# Mutating a nanobody against an Ig-like domain-containing protein from Nonomuraea

Target, an Ig-like domain-containing protein from Nonomuraea (possibly one domain of it): MKSMRAALVVGAMGAVAMMGAPASASVTAFASASTPAASVTTSAAEALVATCSKGSYRLKVIVTYINTTFGHRFSRVHWTASGGPTTVKVSLVQDRGGLPDAEFLATVITGNSGSRAISATRPMAHRVFVKLAGRNGVTSCVGQSGVV

Starting nanobody, numbered sequentially like the target: QVQLVESGGGLVQAGGSLRLSCAASGRTFSTYTYGWFRQAQGKEREFVATINRGSRRTYYTNSVKGRFTISRDDATNTVYLQMNSLKPEDTAIYYCAAIRYNVAHIENWEEAMDYWGQGTQVTVSS

Predicted starting complex, target first:
Amino acid sequence: MKSMRAALVVGAMGAVAMMGAPASASVTAFASASTPAASVTTSAAEALVATCSKGSYRLKVIVTYINTTFGHRFSRVHWTASGGPTTVKVSLVQDRGGLPDAEFLATVITGNSGSRAISATRPMAHRVFVKLAGRNGVTSCVGQSGVV
Amino acid sequence: QVQLVESGGGLVQAGGSLRLSCAASGRTFSTYTYGWFRQAQGKEREFVATINRGSRRTYYTNSVKGRFTISRDDATNTVYLQMNSLKPEDTAIYYCAAIRYNVAHIENWEEAMDYWGQGTQVTVSS
Repeated sequence: MKSMRAALVVGAMGAVAMMGAPASASVTAFASASTPAASVTTSAAEALVATCSKGSYRLKVIVTYINTTFGHRFSRVHWTASGGPTTVKVSLVQDRGGLPDAEFLATVITGNSGSRAISATRPMAHRVFVKLAGRNGVTSCVGQSGVV
Repeated sequence: QVQLVESGGGLVQAGGSLRLSCAASGRTFSTYTYGWFRQAQGKEREFVATINRGSRRTYYTNSVKGRFTISRDDATNTVYLQMNSLKPEDTAIYYCAAIRYNVAHIENWEEAMDYWGQGTQVTVSS
């Protein structure tokens, strides 16, 4: 997978708990436009999951998103790591086929576990995946998710 | 959090069938992607099959396609692996596993799973 650095940080939405309207307003949301879909947990969040391991160093990153009429809306990064203190660059990347990959969001995380809000929306036609590059002071590993 | 208990393993002759069950306890069965894995003696545990939330997508390793079927019943919180046309090389301990989220594809399903059952032995005799 080719990679190209293009740090794209879209505005931070440290948003938390969403309160329930009806579970999904898929049909009504199309008709209603300004639906409170943001206040509804629309189905299980989808996830891009990337892992890597090298020796005792293990790293898993989960980036959650929901599908909307206008694309994938990414909202949170979750991570766990073992085998030592870790620093990880997590990149959300568009695969552009024969063109260089285009990074549209990156964040750097530390610690053995955590969760961080992010905000990015990409058209459904974009092929998107997560890359990770982690290190724990003595070793490093890289990994990537599947493409959606 | 979810707890997983497999059952339905046993001894079967080649060409036969077994159905494995994975009982999941916890309030949020429907929010998980489930998978079956297996470990033959002396080998690394390998991916067999996964099923996403809502039974929308299934994935299988190549050696079981056409013979094994993963399914889920959200009303009874149970995941199944129907295994037909069994071969001696299907002999293994079979594990149920889960991760919260709908996950379309993962390079390493085993590293991605958060919850694991204890396993059930399947032995296929020739």

All structures and binding effects here are predicted by computation, not measured in a laboratory.

## Step 1: Arginine in place of Ile99

Arginine at this CDR3 position brings a large predicted loss, and the starting design remains the current lead. Ile99 only grazes the target's Val49 and Ile62, hydrophobic neighbours that may suit a long, charged side chain poorly. The variant cannot be placed reliably.

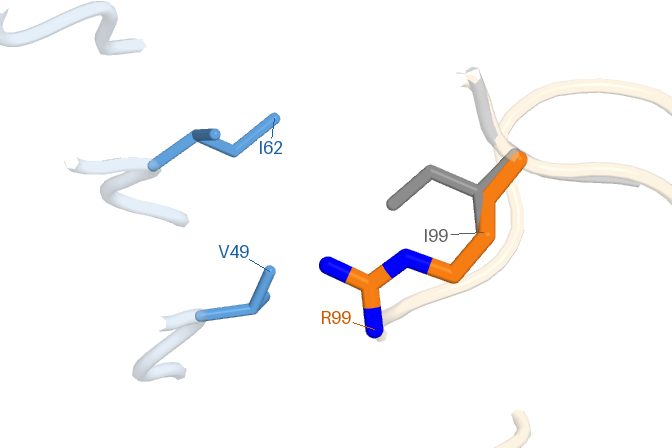
Arginine in place of Ile99, overlaid on the earlier pose near Val49 and Ile62, with the old side chain gray, the new orange and target residues blue. The close-ups each come from a single predicted structure, whose polar contacts are dashed; some don't hold up in repeat predictions, and the text doesn't count them.

## Step 2: Serine in place of His105

With serine at CDR3 position 105, computed binding goes up, making this the current lead. Histidine merely brushed the target's Gly146. Serine packs against it, hydrogen-bonds to the backbone of Gly146 and Val147, and pairs backbone to backbone with Val49.

A small side chain probably lets the loop settle closer. The binder's Ala104 gains contacts with target Glu46 and Ala47, and Tyr101 reaches His78, although Asn102 loses its Ala45 backbone bond and Glu46 packing.

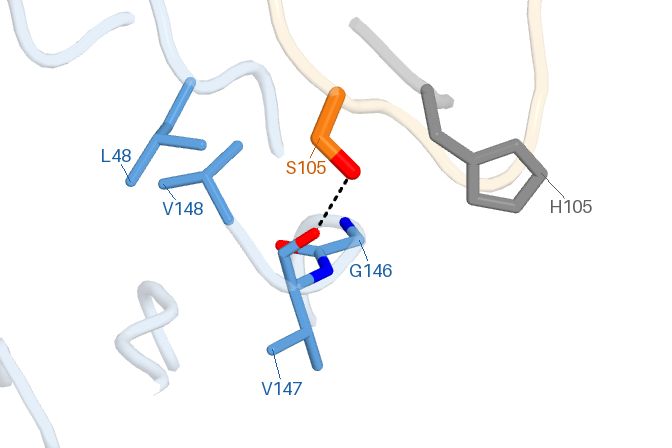
Serine in place of His105, with target Leu48, Gly146, Val147 and Val148.

## Step 3: Tyrosine in place of Asn102, arginine in place of Glu107

Together these CDR3 mutations are expected to enhance affinity, and both are carried forward. Tyr102 keeps the backbone bond to target Ala47 and packs against Glu46, which the binder's Ala104 stops doing. Arg107 lies against target Gln144 and Ser145 as glutamate did, without the hydrogen bond to Gln144. Neither mutation can be credited alone.

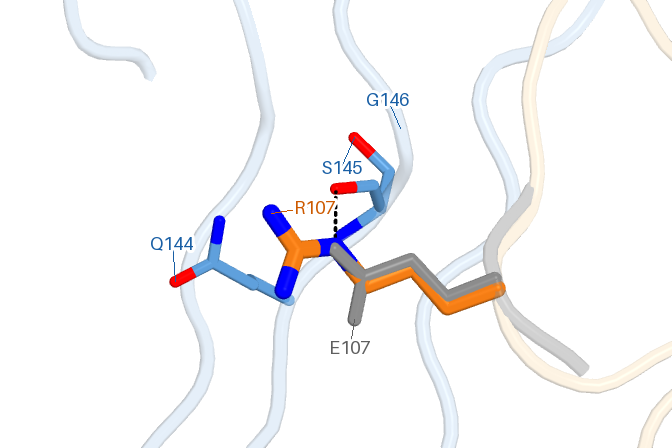
Arginine in place of Glu107, with target Gln144, Ser145 and Gly146.

## Step 4: Tyrosine in place of Ile106, glutamate in place of Asp114

The modelled interaction gets much weaker, and this CDR3 pair is dropped. Ile106 rested on the target's Val49, and Asp114 formed a salt bridge with Lys60. No dependable pose emerges; the bulky ring or the longer acid could be responsible.

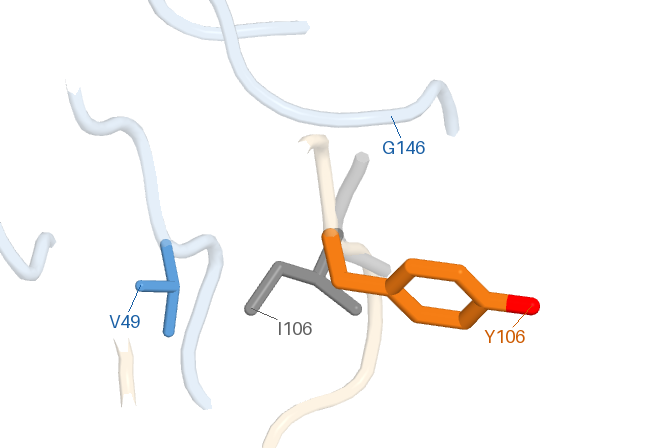
Tyrosine in place of Ile106, overlaid on the earlier pose near target Val49 and Gly146.

## Step 5: Tyrosine in place of Arg107

Tyrosine here gives a predicted loss, so arginine stays. The ring still packs against target Gln144 and Ser145 and adds Gly146, but the binder shifts position. Touching more of the target need not mean a better fit.

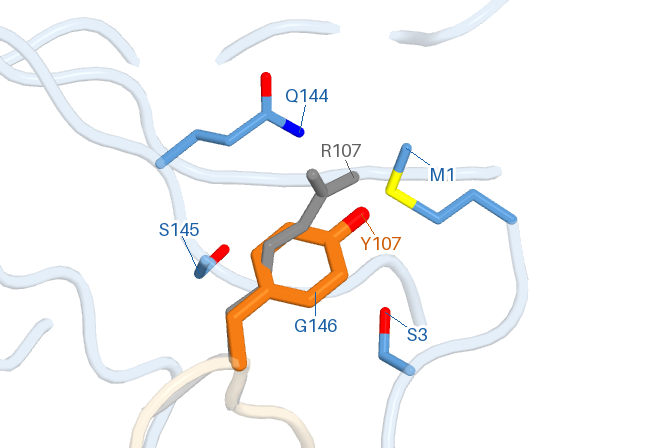
Tyrosine in place of Arg107 near target Gln144, Ser145 and Gly146, with the old binder overlaid on the new pose.

## Step 6: Valine in place of Ala112

Computed binding falls sharply with valine at this CDR3 position, and alanine is kept. The backbone of Ala112 hydrogen-bonds to the target's Lys60. A branched side chain may crowd that close approach, though the variant's pose is too uncertain to tell.

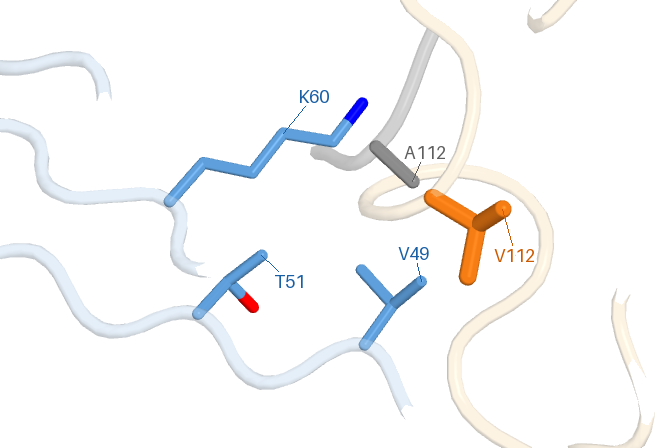
Valine in place of Ala112, with target Val49, Thr51 and Lys60.

## Step 7: Histidine in place of Arg53

This CDR2 mutation is expected to reduce affinity and is discarded. Both side chains only skim the target's Ala44, so the contacts do not explain the difference.

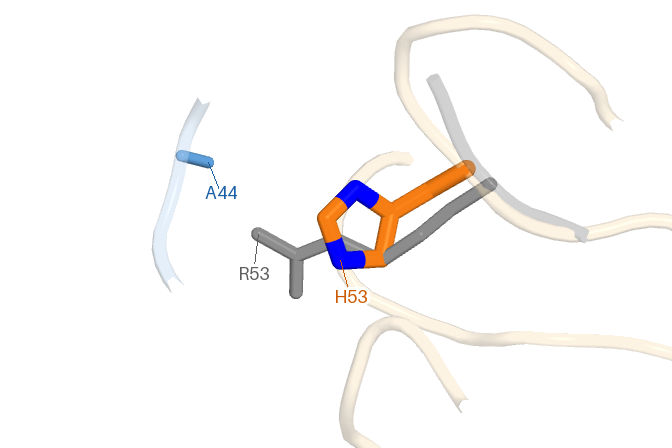
Histidine in place of the binder's Arg53, with target Ala44.

## Step 8: Threonine in place of Ile106

The modelled interaction gets stronger, and this variant becomes the current lead. Threonine preserves the packing against target Val49 and adds a hydrogen bond to its backbone. The binder's Ala112 now packs against Val49 too. Branched like isoleucine but smaller and bearing a hydroxyl, threonine seems suited to both the greasy side chain and the polar backbone of Val49.

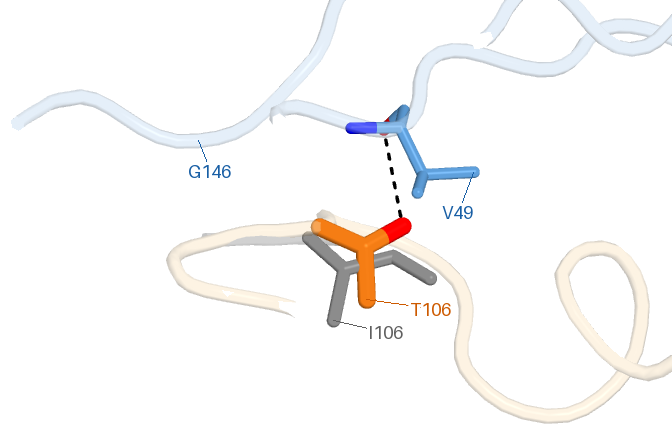
Threonine in place of Ile106, with target Val49 and Gly146.

## Step 9: Tyrosine in place of Ile99, threonine in place of Ser105

A large predicted loss follows, and neither mutation is kept. Ile99 lightly touched target Lys60 and Ile62, while Ser105 bonded to Val49, Gly146 and Val147. The variant has no trustworthy pose. Either the ring or threonine's extra methyl might cause crowding.

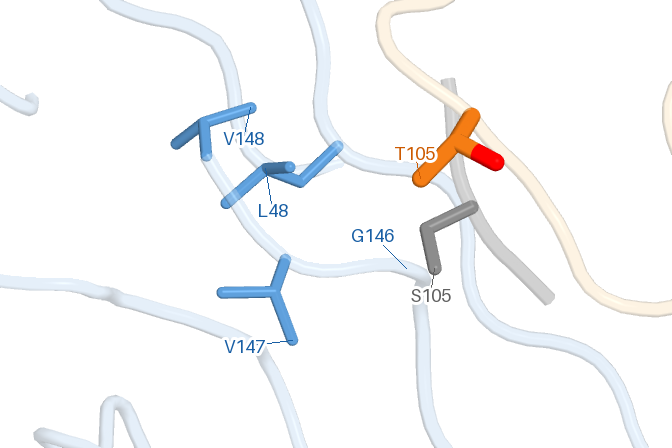
Threonine in place of Ser105, with target Leu48, Gly146, Val147 and Val148.

## Step 10: Histidine in place of Ser105

Restoring histidine makes computed binding go down steeply, so serine stays. Histidine packs more widely, across target Leu48, Gly146, Val147 and Val148, and retains the bonds to Val49 and Val147. The hydrogen bond to Gly146 disappears, however, suggesting that a snug polar fit matters more here than contact area.

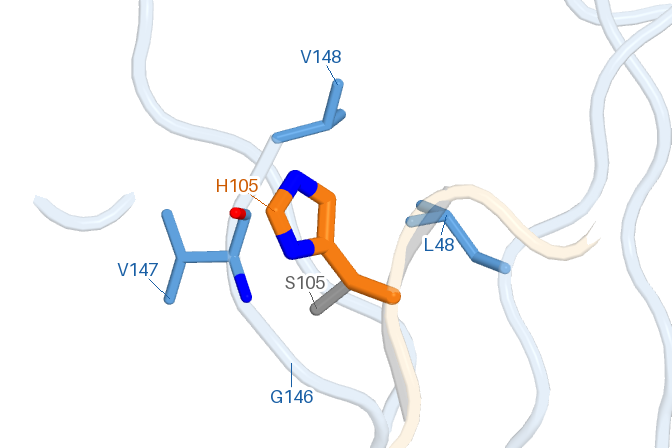
Histidine in place of Ser105, with target Leu48, Gly146, Val147 and Val148.

## Step 11: Aspartate in place of Ala112

Aspartate is expected to reduce affinity greatly and is not adopted. Ala112 packs against target Val49 while its backbone bonds to Lys60. Despite that nearby positive charge, the acidic variant finds no convincing pose. As with valine, anything larger than a methyl may simply not fit.

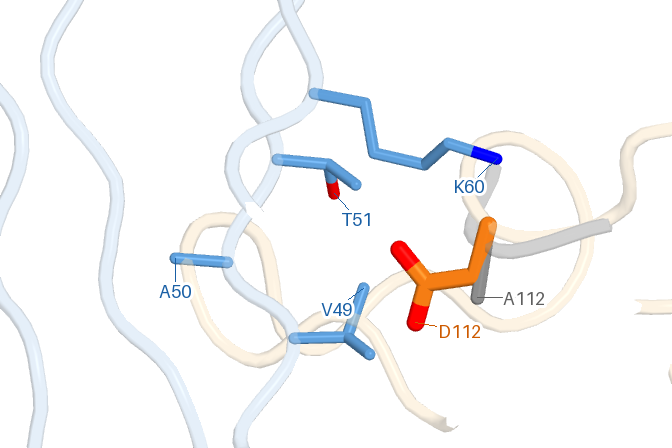
Aspartate in place of Ala112, overlaid on the earlier pose near target Val49, Thr51 and Lys60.

## Step 12: Phenylalanine in place of Tyr102, tryptophan in place of Ser105

This pair makes the modelled interaction far weaker, leaving the current lead unchanged. Phe102 reproduces tyrosine's contacts with target Glu46 and Ala47. Trp105 still packs against Gly146 but loses all of serine's hydrogen bonds; the binder moves, and its Tyr101 leaves target His78. Tryptophan is the likelier cause, though it is not tested alone.

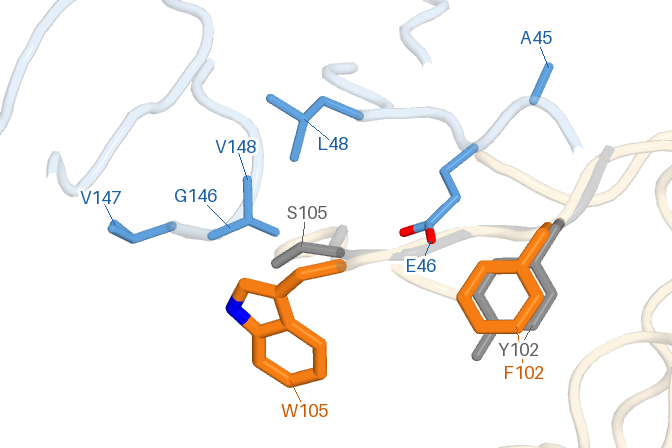
Phenylalanine in place of Tyr102 and tryptophan in place of Ser105, with target Glu46, Leu48, Gly146 and Val147.

## Step 13: Aspartate in place of Ser105

The result is a large predicted loss, and serine is retained. Aspartate makes only a backbone-to-backbone bond with target Gly146. The pose shifts, separating the binder's Tyr101, Thr106 and Arg107 from His78, Val49 and Ser145, respectively. Aspartate is larger than serine and cannot donate a side-chain hydrogen bond when charged, which may explain the mismatch.

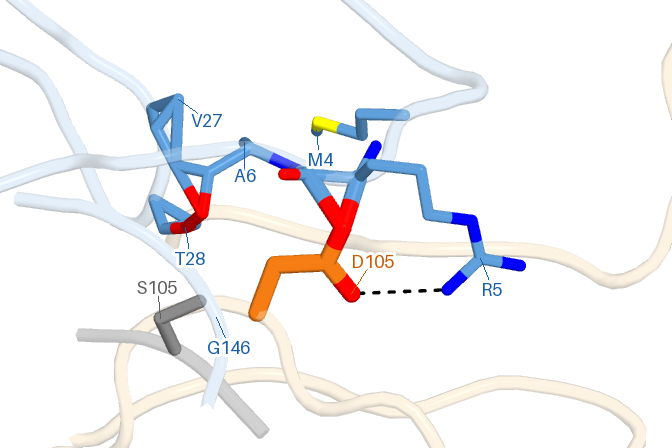
Aspartate in place of Ser105 near target Gly146, with the old binder overlaid on the new pose.

## Step 14: Serine in place of Tyr101

Computed binding goes down with serine at this CDR3 position, so tyrosine remains. Its ring spans the target's Ala47, Ile62, Thr64 and His78, whereas serine just brushes Ala47 and Ile62. This patch appears to need a broad side chain to cover it.

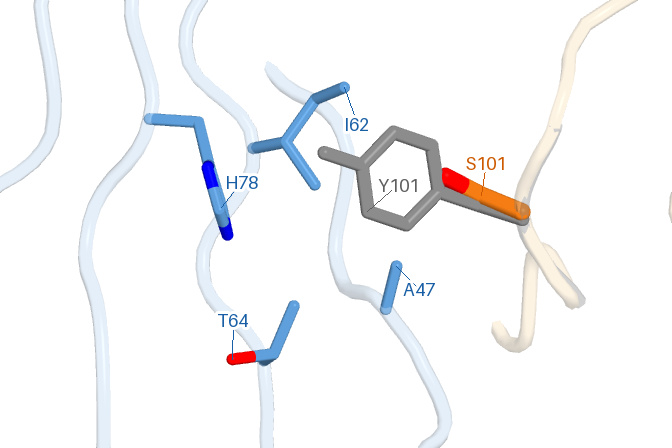
Serine in place of Tyr101, with target Ala47, Ile62, Thr64 and His78.

## Step 15: Leucine in place of Ile99, histidine in place of Asn108

These CDR3 mutations are expected to reduce affinity and are set aside. Leu99 loses isoleucine's faint contact with target Lys60 and Ile62, while His108 grazes Thr51 as asparagine did. The binder's Ser105 also loses its hydrogen bond to Gly146, so either mutation may act indirectly through loop shape.

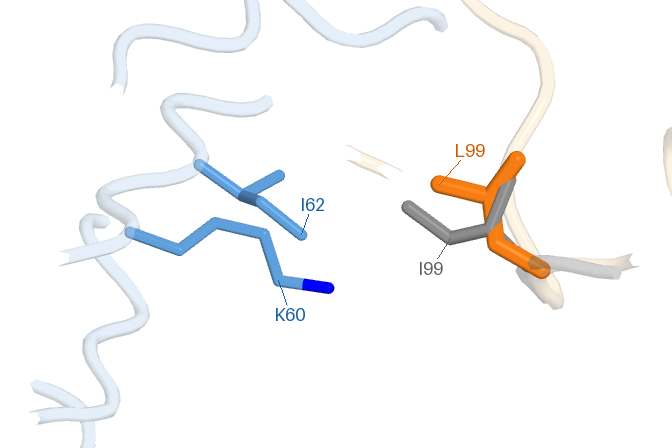
Leucine in place of Ile99, with target Lys60 and Ile62.

## Step 16: Histidine in place of Ala104, lysine in place of Ala112

The modelled interaction gets much weaker, and both CDR3 alanines stay. Ala104 paired with the backbone of target Ala47 and packed against Tyr65; Ala112 contacted Val49 and Lys60. Without a reliable pose, crowding at either site is plausible, as is repulsion between Lys112 and the target's Lys60.

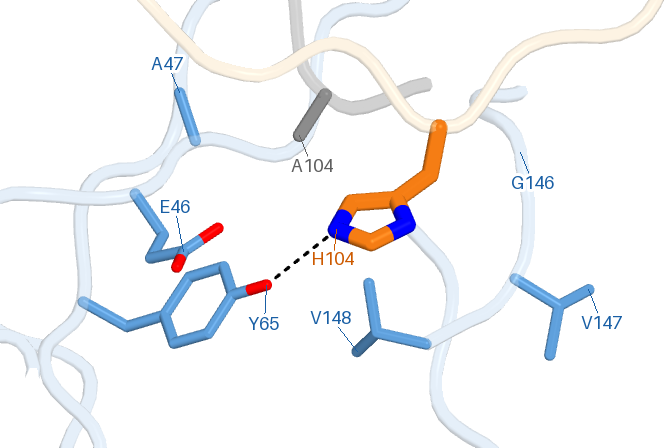
Histidine in place of Ala104, with target Glu46, Ala47, Tyr65 and Val147.

## Step 17: Isoleucine in place of Ser105, tryptophan in place of Arg107

Computed binding drops heavily, and the current lead stands. Isoleucine lacks the hydroxyl that serine offered the target backbone at Gly146 and Val147, and tryptophan puts a rigid ring where arginine lay against Gln144 and Ser145. The variant cannot be positioned with confidence, and the two effects cannot be separated.

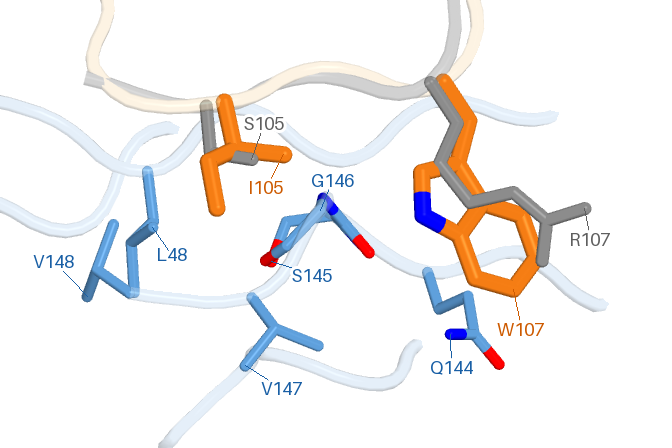
Isoleucine in place of Ser105 and tryptophan in place of Arg107, overlaid on the earlier pose near target Gln144, Ser145, Gly146 and Val147.

## What this target wants from a binder

The best design, from step 8, carries Tyr102, Ser105, Thr106 and Arg107. Its interface is modelled with confidence, and it represents a large predicted gain over the start.

Its sequence: QVQLVESGGGLVQAGGSLRLSCAASGRTFSTYTYGWFRQAQGKEREFVATINRGSRRTYYTNSVKGRFTISRDDATNTVYLQMNSLKPEDTAIYYCAAIRYYVASTRNWEEAMDYWGQGTQVTVSS

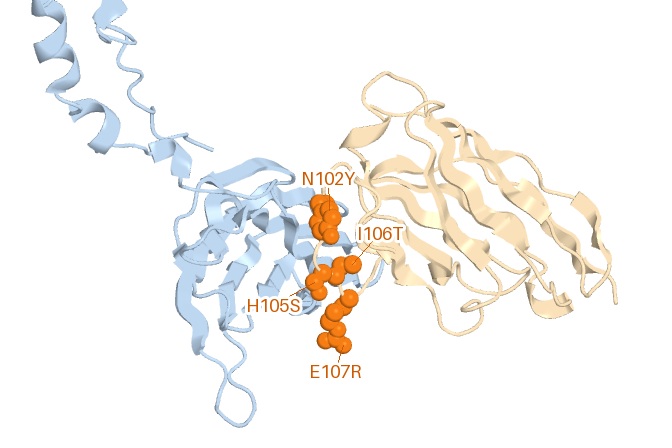
The final complex, with the target pale blue, the binder pale orange and side chains that differ from the start as orange spheres.

The predictions favor a CDR3 lying close along the target's strand from Glu46 to Val49, with backbone bonds from binder positions 102, 104 and 105. They favor small hydroxyl-bearing residues at the centre: Ser105 for the target backbone at Gly146 and Val147, and Thr106 for Val49. Broad or long side chains sit on either side, with Tyr101 covering the patch around target Ile62, Tyr102 against Glu46, and Arg107 along Gln144 and Ser145.

Several unmutated binder residues complete the interface. Val103 packs against target Val49, Glu111 hydrogen-bonds to Thr51 and Ser53, and Asp114 forms the salt bridge with Lys60. The binder's Arg53 now reaches the backbone of target Ala45.

The predictions argue against enlarging Ser105 or Ala112, shrinking Tyr101, or putting an aromatic ring at 107. They also favor keeping Ile99 and Arg53, since every variant that replaces either is computed to bind more weakly, despite their sparse contacts.